The target is the CRISPR-associated protein Cas1 from Bacteroidales, possibly just one domain of it, and the binder is a nanobody (VHH).

Target sequence: MLKRALFFSTPFCLSLRDNQLVIATKEAPNLRKSVPIEDIGVVVLEHQQTTVTLPLLNALSDRNVAVAFATATGCPTPC

Starting nanobody: QVQLVESGGGLVQAGGSLRLSCAASGITFSGNSNGWYRQAPGKERELVAGINSGDGSTYYADSVKGRFTISRDNAKNTVYLQMNSLKPEDTAVYYCAALSVDGDRLLYWGQGTQVTVSS

Folding the sequences together gives this model.
Amino acid sequence: MLKRALFFSTPFCLSLRDNQLVIATKEAPNLRKSVPIEDIGVVVLEHQQTTVTLPLLNALSDRNVAVAFATATGCPTPC
Amino acid sequence: QVQLVESGGGLVQAGGSLRLSCAASGITFSGNSNGWYRQAPGKERELVAGINSGDGSTYYADSVKGRFTISRDNAKNTVYLQMNSLKPEDTAVYYCAALSVDGDRLLYWGQGTQVTVSS
Repeated sequence: MLKRALFFSTPFCLSLRDNQLVIATKEAPNLRKSVPIEDIGVVVLEHQQTTVTLPLLNALSDRNVAVAFATATGCPTPC
Repeated sequence: QVQLVESGGGLVQAGGSLRLSCAASGITFSGNSNGWYRQAPGKERELVAGINSGDGSTYYADSVKGRFTISRDNAKNTVYLQMNSLKPEDTAVYYCAALSVDGDRLLYWGQGTQVTVSS
């Protein structure tokens, strides 16, 4: 079975609902997509303005999903 | 390769109607979320209508409620925006967007279609 690799290269708001990763755009949170965590192998956070909730991080850890951090091309500025 | 292609834009008089279409290749709209954004000169891009995966809920910006309708034809892999009672302030480039996990990215954009509403 192939698991997804999700690359969050622009700002998103990531949260947990019903054991699913909820992906919402930061500029328009009314547009969203849910993904079952069991389908995910790795999450790559590439934008410093992307937010994640602690319940989501715990659920990803419980399912052994790798969480990686990468800097997008350009200047990563502390906020 | 994922492509989103908008069509149906043009010039229309105030009070008129247009129907925008967005056809996709390389991803499936079924099970994913779609939006129509617009960007007027000198303004930031804004989401004007959306249709979400799962529950199929729809979103409309207050400025277009009652006038615009988003719909999706999964058999044709196409999203539509029906725009009625058009006003000059609706003049913008309209972009189709897809929020999908089935491709190499999460957020895909079309190249845009110009809508111009004259008095």

The site combines hydrophobic strand residues (Phe8, Phe12, Ile23), a loop from Thr25 to Arg32, and the basic Arg4 and Lys33. The nanobody meets it with all three CDRs and some framework. Numbering is sequential along each chain, not by antibody convention. All structures and outcomes here are computed rather than measured. Each variant is built on and compared with the template, the best design so far.

## Variant 1: Arg105Pro, Leu106Gly

With Arg105Pro and Leu106Gly in CDR3, predicted binding is much stronger. Arg105 has no steady contact, whereas proline packs against target Phe8 and Phe12, a job Leu106 gives up on becoming glycine. Proline's nonpolar ring suits aromatic partners, though the two mutations cannot be credited separately. Both enter the template.

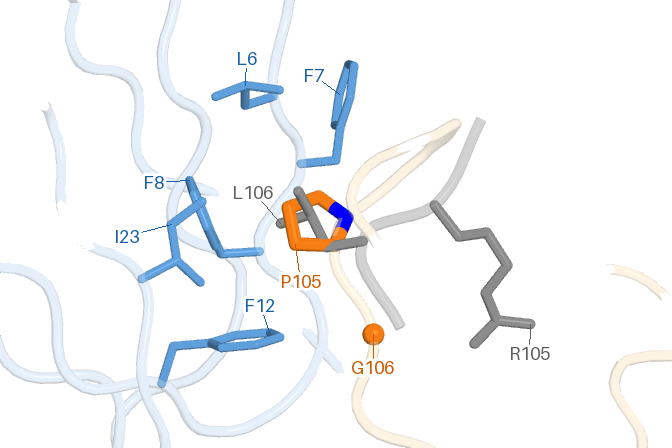
Arg105Pro and Leu106Gly near target Phe8 and Phe12, with old side chains gray, new ones orange and target residues blue. These views use one predicted model apiece and draw its polar contacts as dashes; the description keeps to bonds found in a majority of the models.

## Variant 2: Asn32Asp, Ser33Gln, Pro105Asn

Asn32Asp, Ser33Gln and Pro105Asn come out far behind in the prediction. In CDR1, Asp32 makes no lasting contact and Gln33 extends serine's contacts. Asn105 trades packing on the two phenylalanines for a hydrogen bond to target Phe7's backbone, plausibly a poor exchange on a hydrophobic patch.

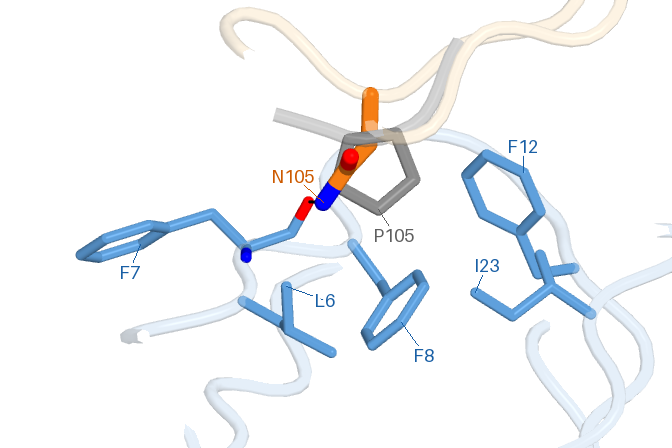
Pro105Asn beside target Phe7, Phe8 and Phe12.

## Variant 3: Val101Glu, Asp104Glu

Val101Glu with Asp104Glu is predicted to destabilize the complex. Glu101 keeps valine's contacts and adds salt bridges to target Arg4 and Lys33, while Glu104 still rests on target Phe7. The cost of shedding water from a carboxylate may outweigh the new charge pairs.

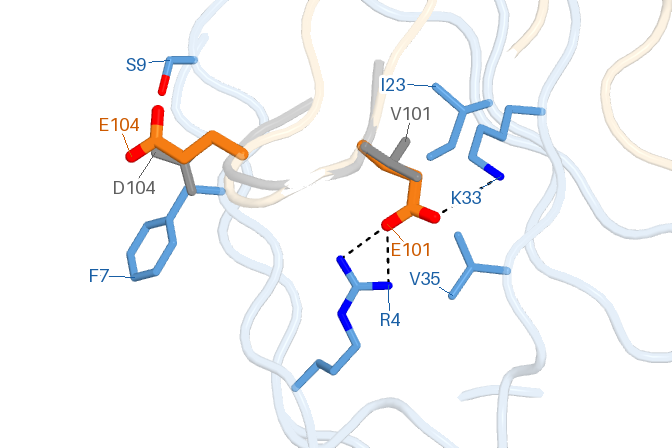
Val101Glu and Asp104Glu with target Arg4, Phe7 and Lys33.

## Variant 4: Ser100Asp

Ser100Asp makes the nanobody more likely to bind, by the model. Neither side chain holds a target contact, so the effect is presumably indirect: binder Asn32 gains a hydrogen bond to target Lys33, and binder Val101 reaches target Ile23. Asp100 is kept.

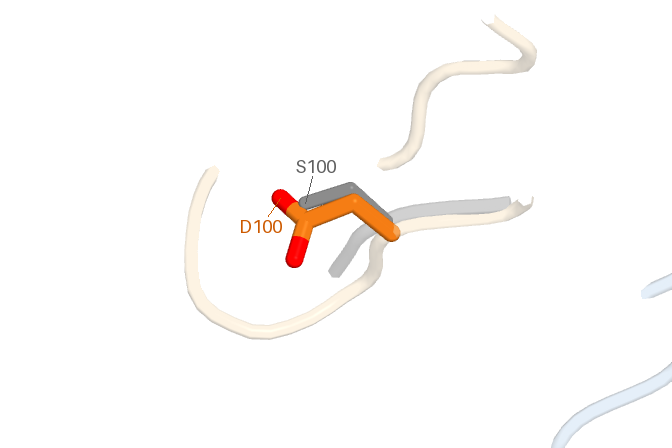
Ser100Asp, with no target residue close enough to draw.

## Variant 5: Ser53Lys, Tyr59Ile, Leu99Trp

Predicted binding is much weaker with Ser53Lys, Tyr59Ile and Leu99Trp. The model cannot place this variant reliably, so its contacts are unknown. In the template, Ser53 lies against target Lys33, Tyr59 holds target Asn30, and Leu99 nestles against target Ile23, Leu31 and Arg32. Charge repulsion, a lost hydrogen bond and crowding are all possible causes.

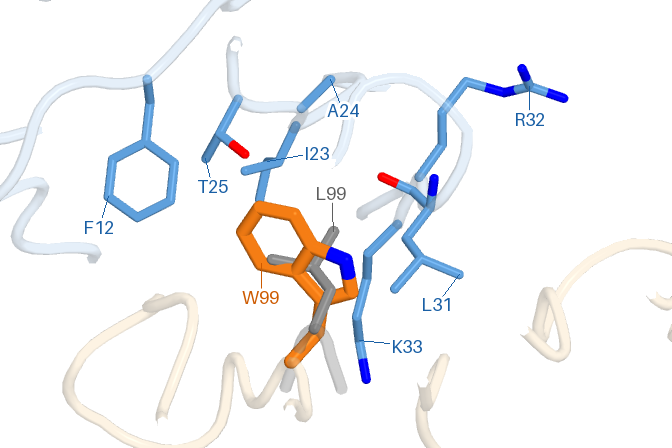
Leu99Trp among target Ile23, Leu31 and Arg32.

## Variant 6: Ser33Thr, Asp102Glu, Leu107Asp

Ser33Thr, Asp102Glu and Leu107Asp leave the design far less likely to bind, by the model. No trustworthy pose emerges. The first two changes are conservative, but the third puts an acid where leucine covers target Thr25, Glu27 and Ala28, and Glu27 could repel it.

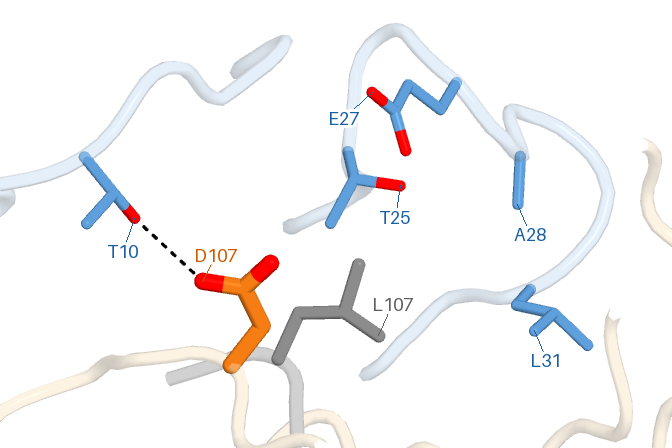
Leu107Asp near target Thr25, Glu27 and Ala28.

## Variant 7: Ser53Thr, Tyr59Leu, Leu99Met

Ser53Thr, Tyr59Leu and Leu99Met fall well behind the template in the prediction. Thr53 loses serine's contacts, and Leu59, lacking a hydroxyl, touches target Asn30 without hydrogen bonding. Met99 leaves target Leu31 and Arg32 for Phe12, Ala24 and Lys33, keeping Ile23. Together they appear to loosen the grip on the target loop.

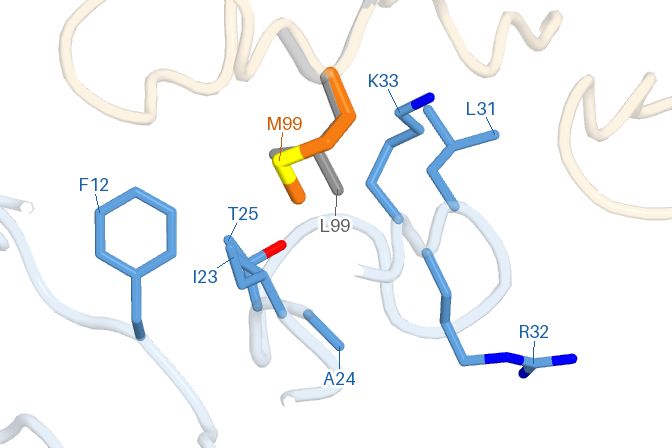
Leu99Met with target Phe12, Ile23, Leu31 and Lys33.

## Variant 8: Asn32Ala, Ser53Pro

Asn32Ala and Ser53Pro are predicted to stabilize the complex. Ala32 gives up a hydrogen bond to target Lys33, and Pro53 drops one to target Arg32's backbone while still lying against Lys33. Those losses do not explain the gain, though proline may stiffen CDR2 in a useful shape. Both join the template.

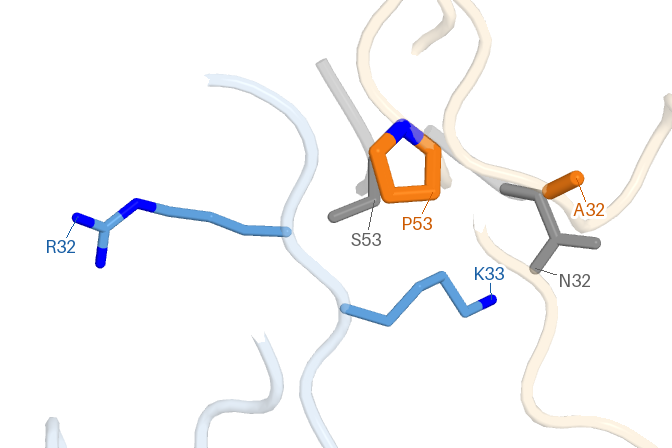
Asn32Ala and Ser53Pro beside target Arg32 and Lys33.

## Variant 9: Asn34Pro, Asp104Pro, Gly106Arg

For Asn34Pro, Asp104Pro and Gly106Arg, predicted binding is stronger. These positions at most graze the target, before or after. Elsewhere, binder Tyr37 gains packing on target Leu31 and binder Leu99 on target Ile23, so the mutations may act through loop shape. All three are carried forward.

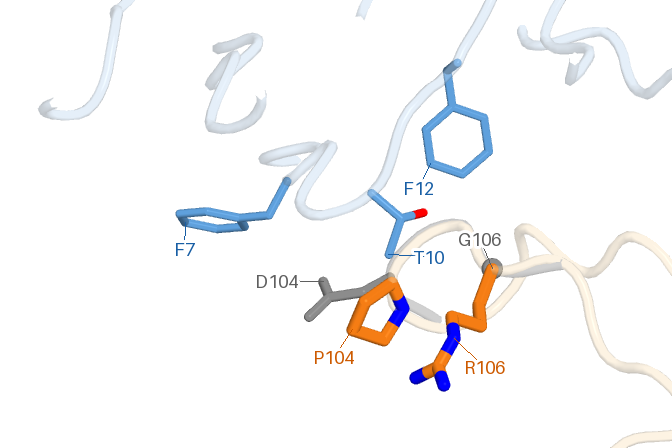
Asp104Pro and Gly106Arg near target Phe7, Thr10 and Phe12.

## Variant 10: Ser33Asp

Ser33Asp weakens predicted binding. Aspartate retains serine's packing on target Leu31 and Lys33 and its hydrogen bond to target Arg32's backbone, but binder Tyr37 loses its hydrogen bonds to target Asn30. A larger side chain may nudge the target loop out of position.

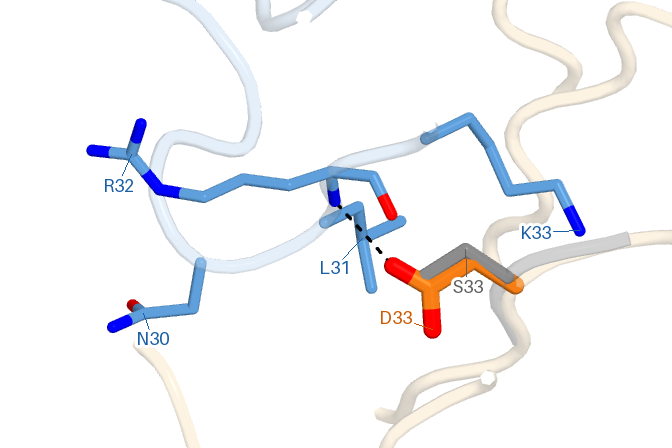
Ser33Asp against target Leu31, Arg32 and Lys33.

## Variant 11: Gly31Leu, Leu107Asn

Gly31Leu plus Leu107Asn is predicted to destabilize the complex considerably. Binder position 31 keeps its backbone hydrogen bond to target Lys33. Asn107 holds target Thr25 but lets go of Glu27 and Ala28, suggesting that a polar amide covers this surface poorly, although losing glycine's flexibility could also matter.

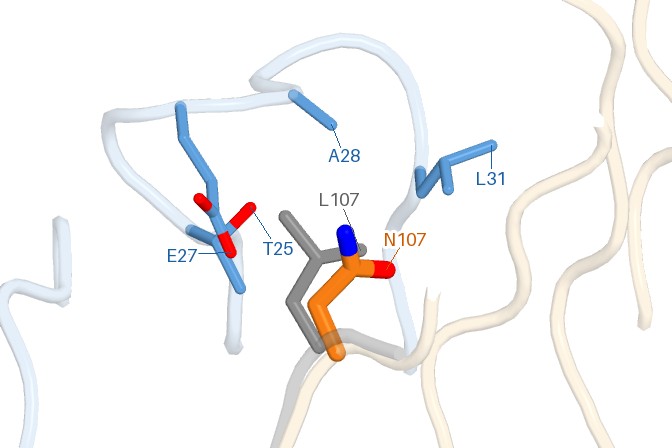
Leu107Asn with target Thr25, Glu27 and Ala28.

## Variant 12: Ala98Asn, Asp102Trp

With Ala98Asn and Asp102Trp, the model finds binding much less likely. Position 98 still only brushes target Leu31, and Trp102 keeps the backbone hydrogen bond to target Arg4. Binder Ser33 and Leu99 both slip off target Lys33. Added bulk, or the loss of an acid near Arg4, could be responsible.

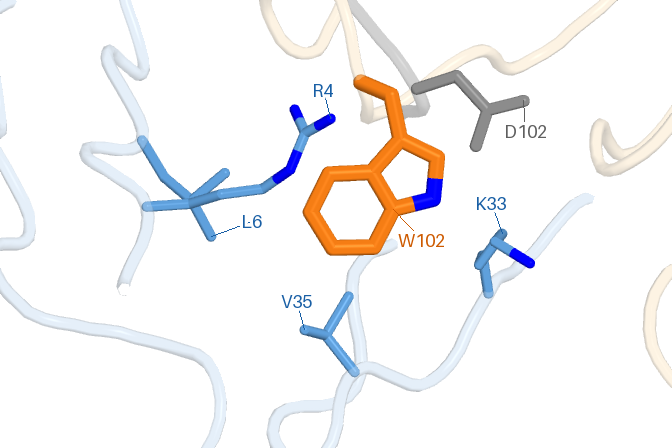
Asp102Trp near target Arg4 and Lys33.

## Variant 13: Val101Thr

Val101Thr leaves predicted binding about unchanged. Threonine shares valine's branched shape and preserves both the packing on target Ile23 and Lys33 and the backbone bond to target Arg4. Binder Asp102 and Gly103 lose their bonds to Arg4 at no evident cost. Valine stays.

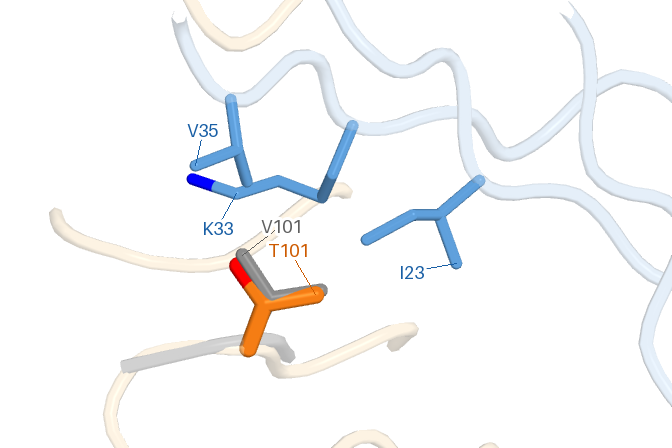
Val101Thr beside target Ile23 and Lys33.

## Variant 14: Ser33Ala, Leu99Asn, Leu107Phe

Ser33Ala, Leu99Asn and Leu107Phe give far weaker predicted binding. The pose is too uncertain to read. Alanine lacks the hydroxyl for bonding to target Arg32, asparagine brings polarity next to target Ile23 and Leu31, and phenylalanine adds bulk by target Ala28. Any of these could contribute.

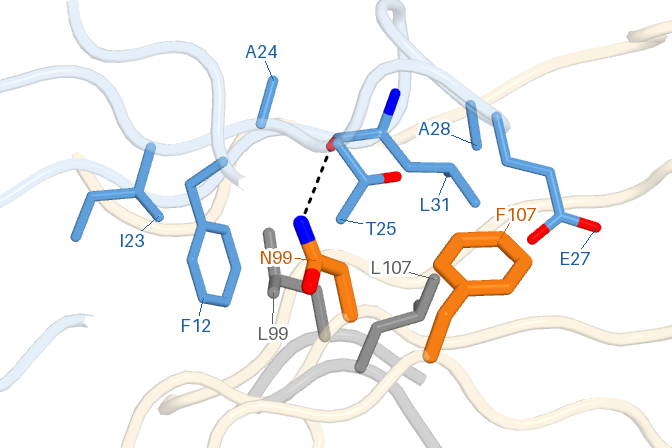
Leu99Asn and Leu107Phe with target Ile23, Thr25, Ala28 and Leu31.

## Variant 15: Pro53Thr, Ala98Glu

Pro53Thr with Ala98Glu comes out behind in the prediction. Thr53 adds a hydrogen bond to target Arg32's backbone, and Glu98 forms a salt bridge with target Lys33. However, binder Gly31 and Ser33 lose their hydrogen bonds to those same residues, so the new contacts seem to displace better ones.

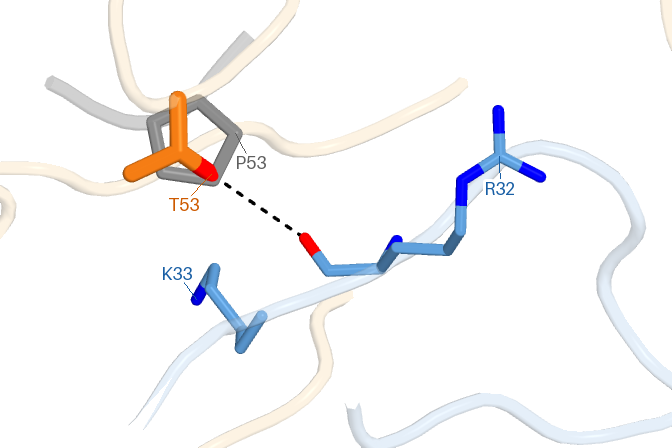
Pro53Thr next to target Arg32 and Lys33.

## Variant 16: Ser33Thr

Ser33Thr alone is predicted to destabilize the complex. Threonine keeps the hydrogen bond to target Arg32's backbone and the contact with target Leu31, but packs on Arg32 in place of Lys33. As with aspartate, the spot may be too tight for anything larger than serine.

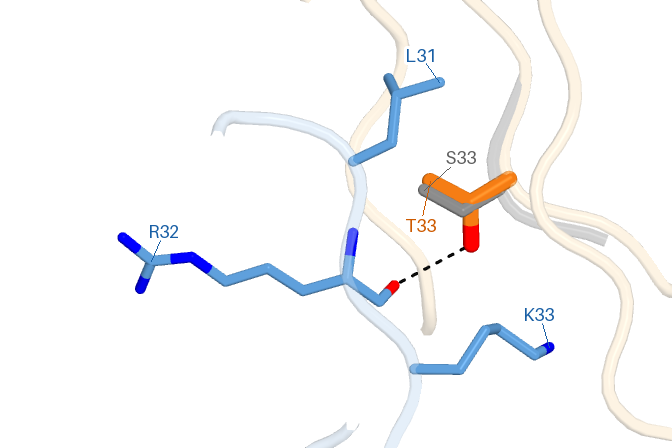
Ser33Thr against target Leu31, Arg32 and Lys33.

## What the predictions favor

The best design is variant 9, with a confidently modelled interface and much stronger predicted binding than the start. It carries Asn32Ala, Asn34Pro, Ser53Pro, Ser100Asp, Asp104Pro, Arg105Pro and Leu106Arg.

Final nanobody: QVQLVESGGGLVQAGGSLRLSCAASGITFSGASPGWYRQAPGKERELVAGINPGDGSTYYADSVKGRFTISRDNAKNTVYLQMNSLKPEDTAVYYCAALDVDGPPRLYWGQGTQVTVSS

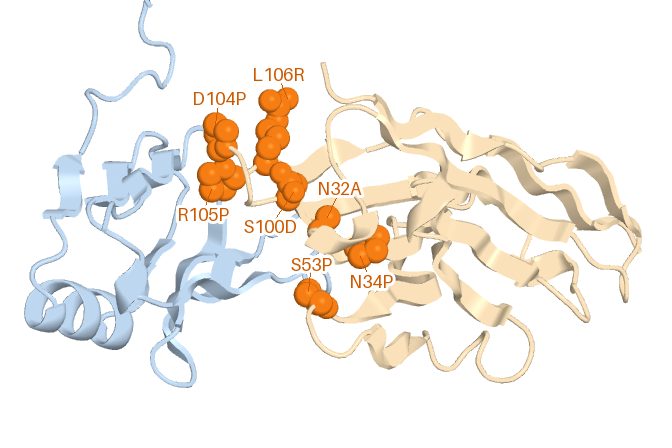
The final complex, with the target pale blue, the binder pale orange and side chains that differ from the start as orange spheres.

The predictions favor compact nonpolar side chains on CDR3: Pro105 on target Phe8 and Phe12, Leu99 on Ile23 and Leu31, and Leu107 on Thr25, Glu27 and Ala28. These positions only ever change alongside others, so their individual weights are uncertain. Binder position 101 accepts valine or threonine, with its backbone bonded to target Arg4.

Along the target's stretch from Asn30 to Lys33, the favored partners are binder Tyr37 and Tyr59 on Asn30, a small Ser33 bonding to Arg32's backbone, and Gly31 and Pro53 at Lys33. Away from direct contact, Asp100 helps, and prolines at binder 34 and 104 may help shape the loops.

The model argues against enlarging binder Ser33, replacing the two leucines with polar or aromatic residues, and relying on new salt bridges: variants that gain them with target Arg4 or Lys33 all have weaker predicted binding.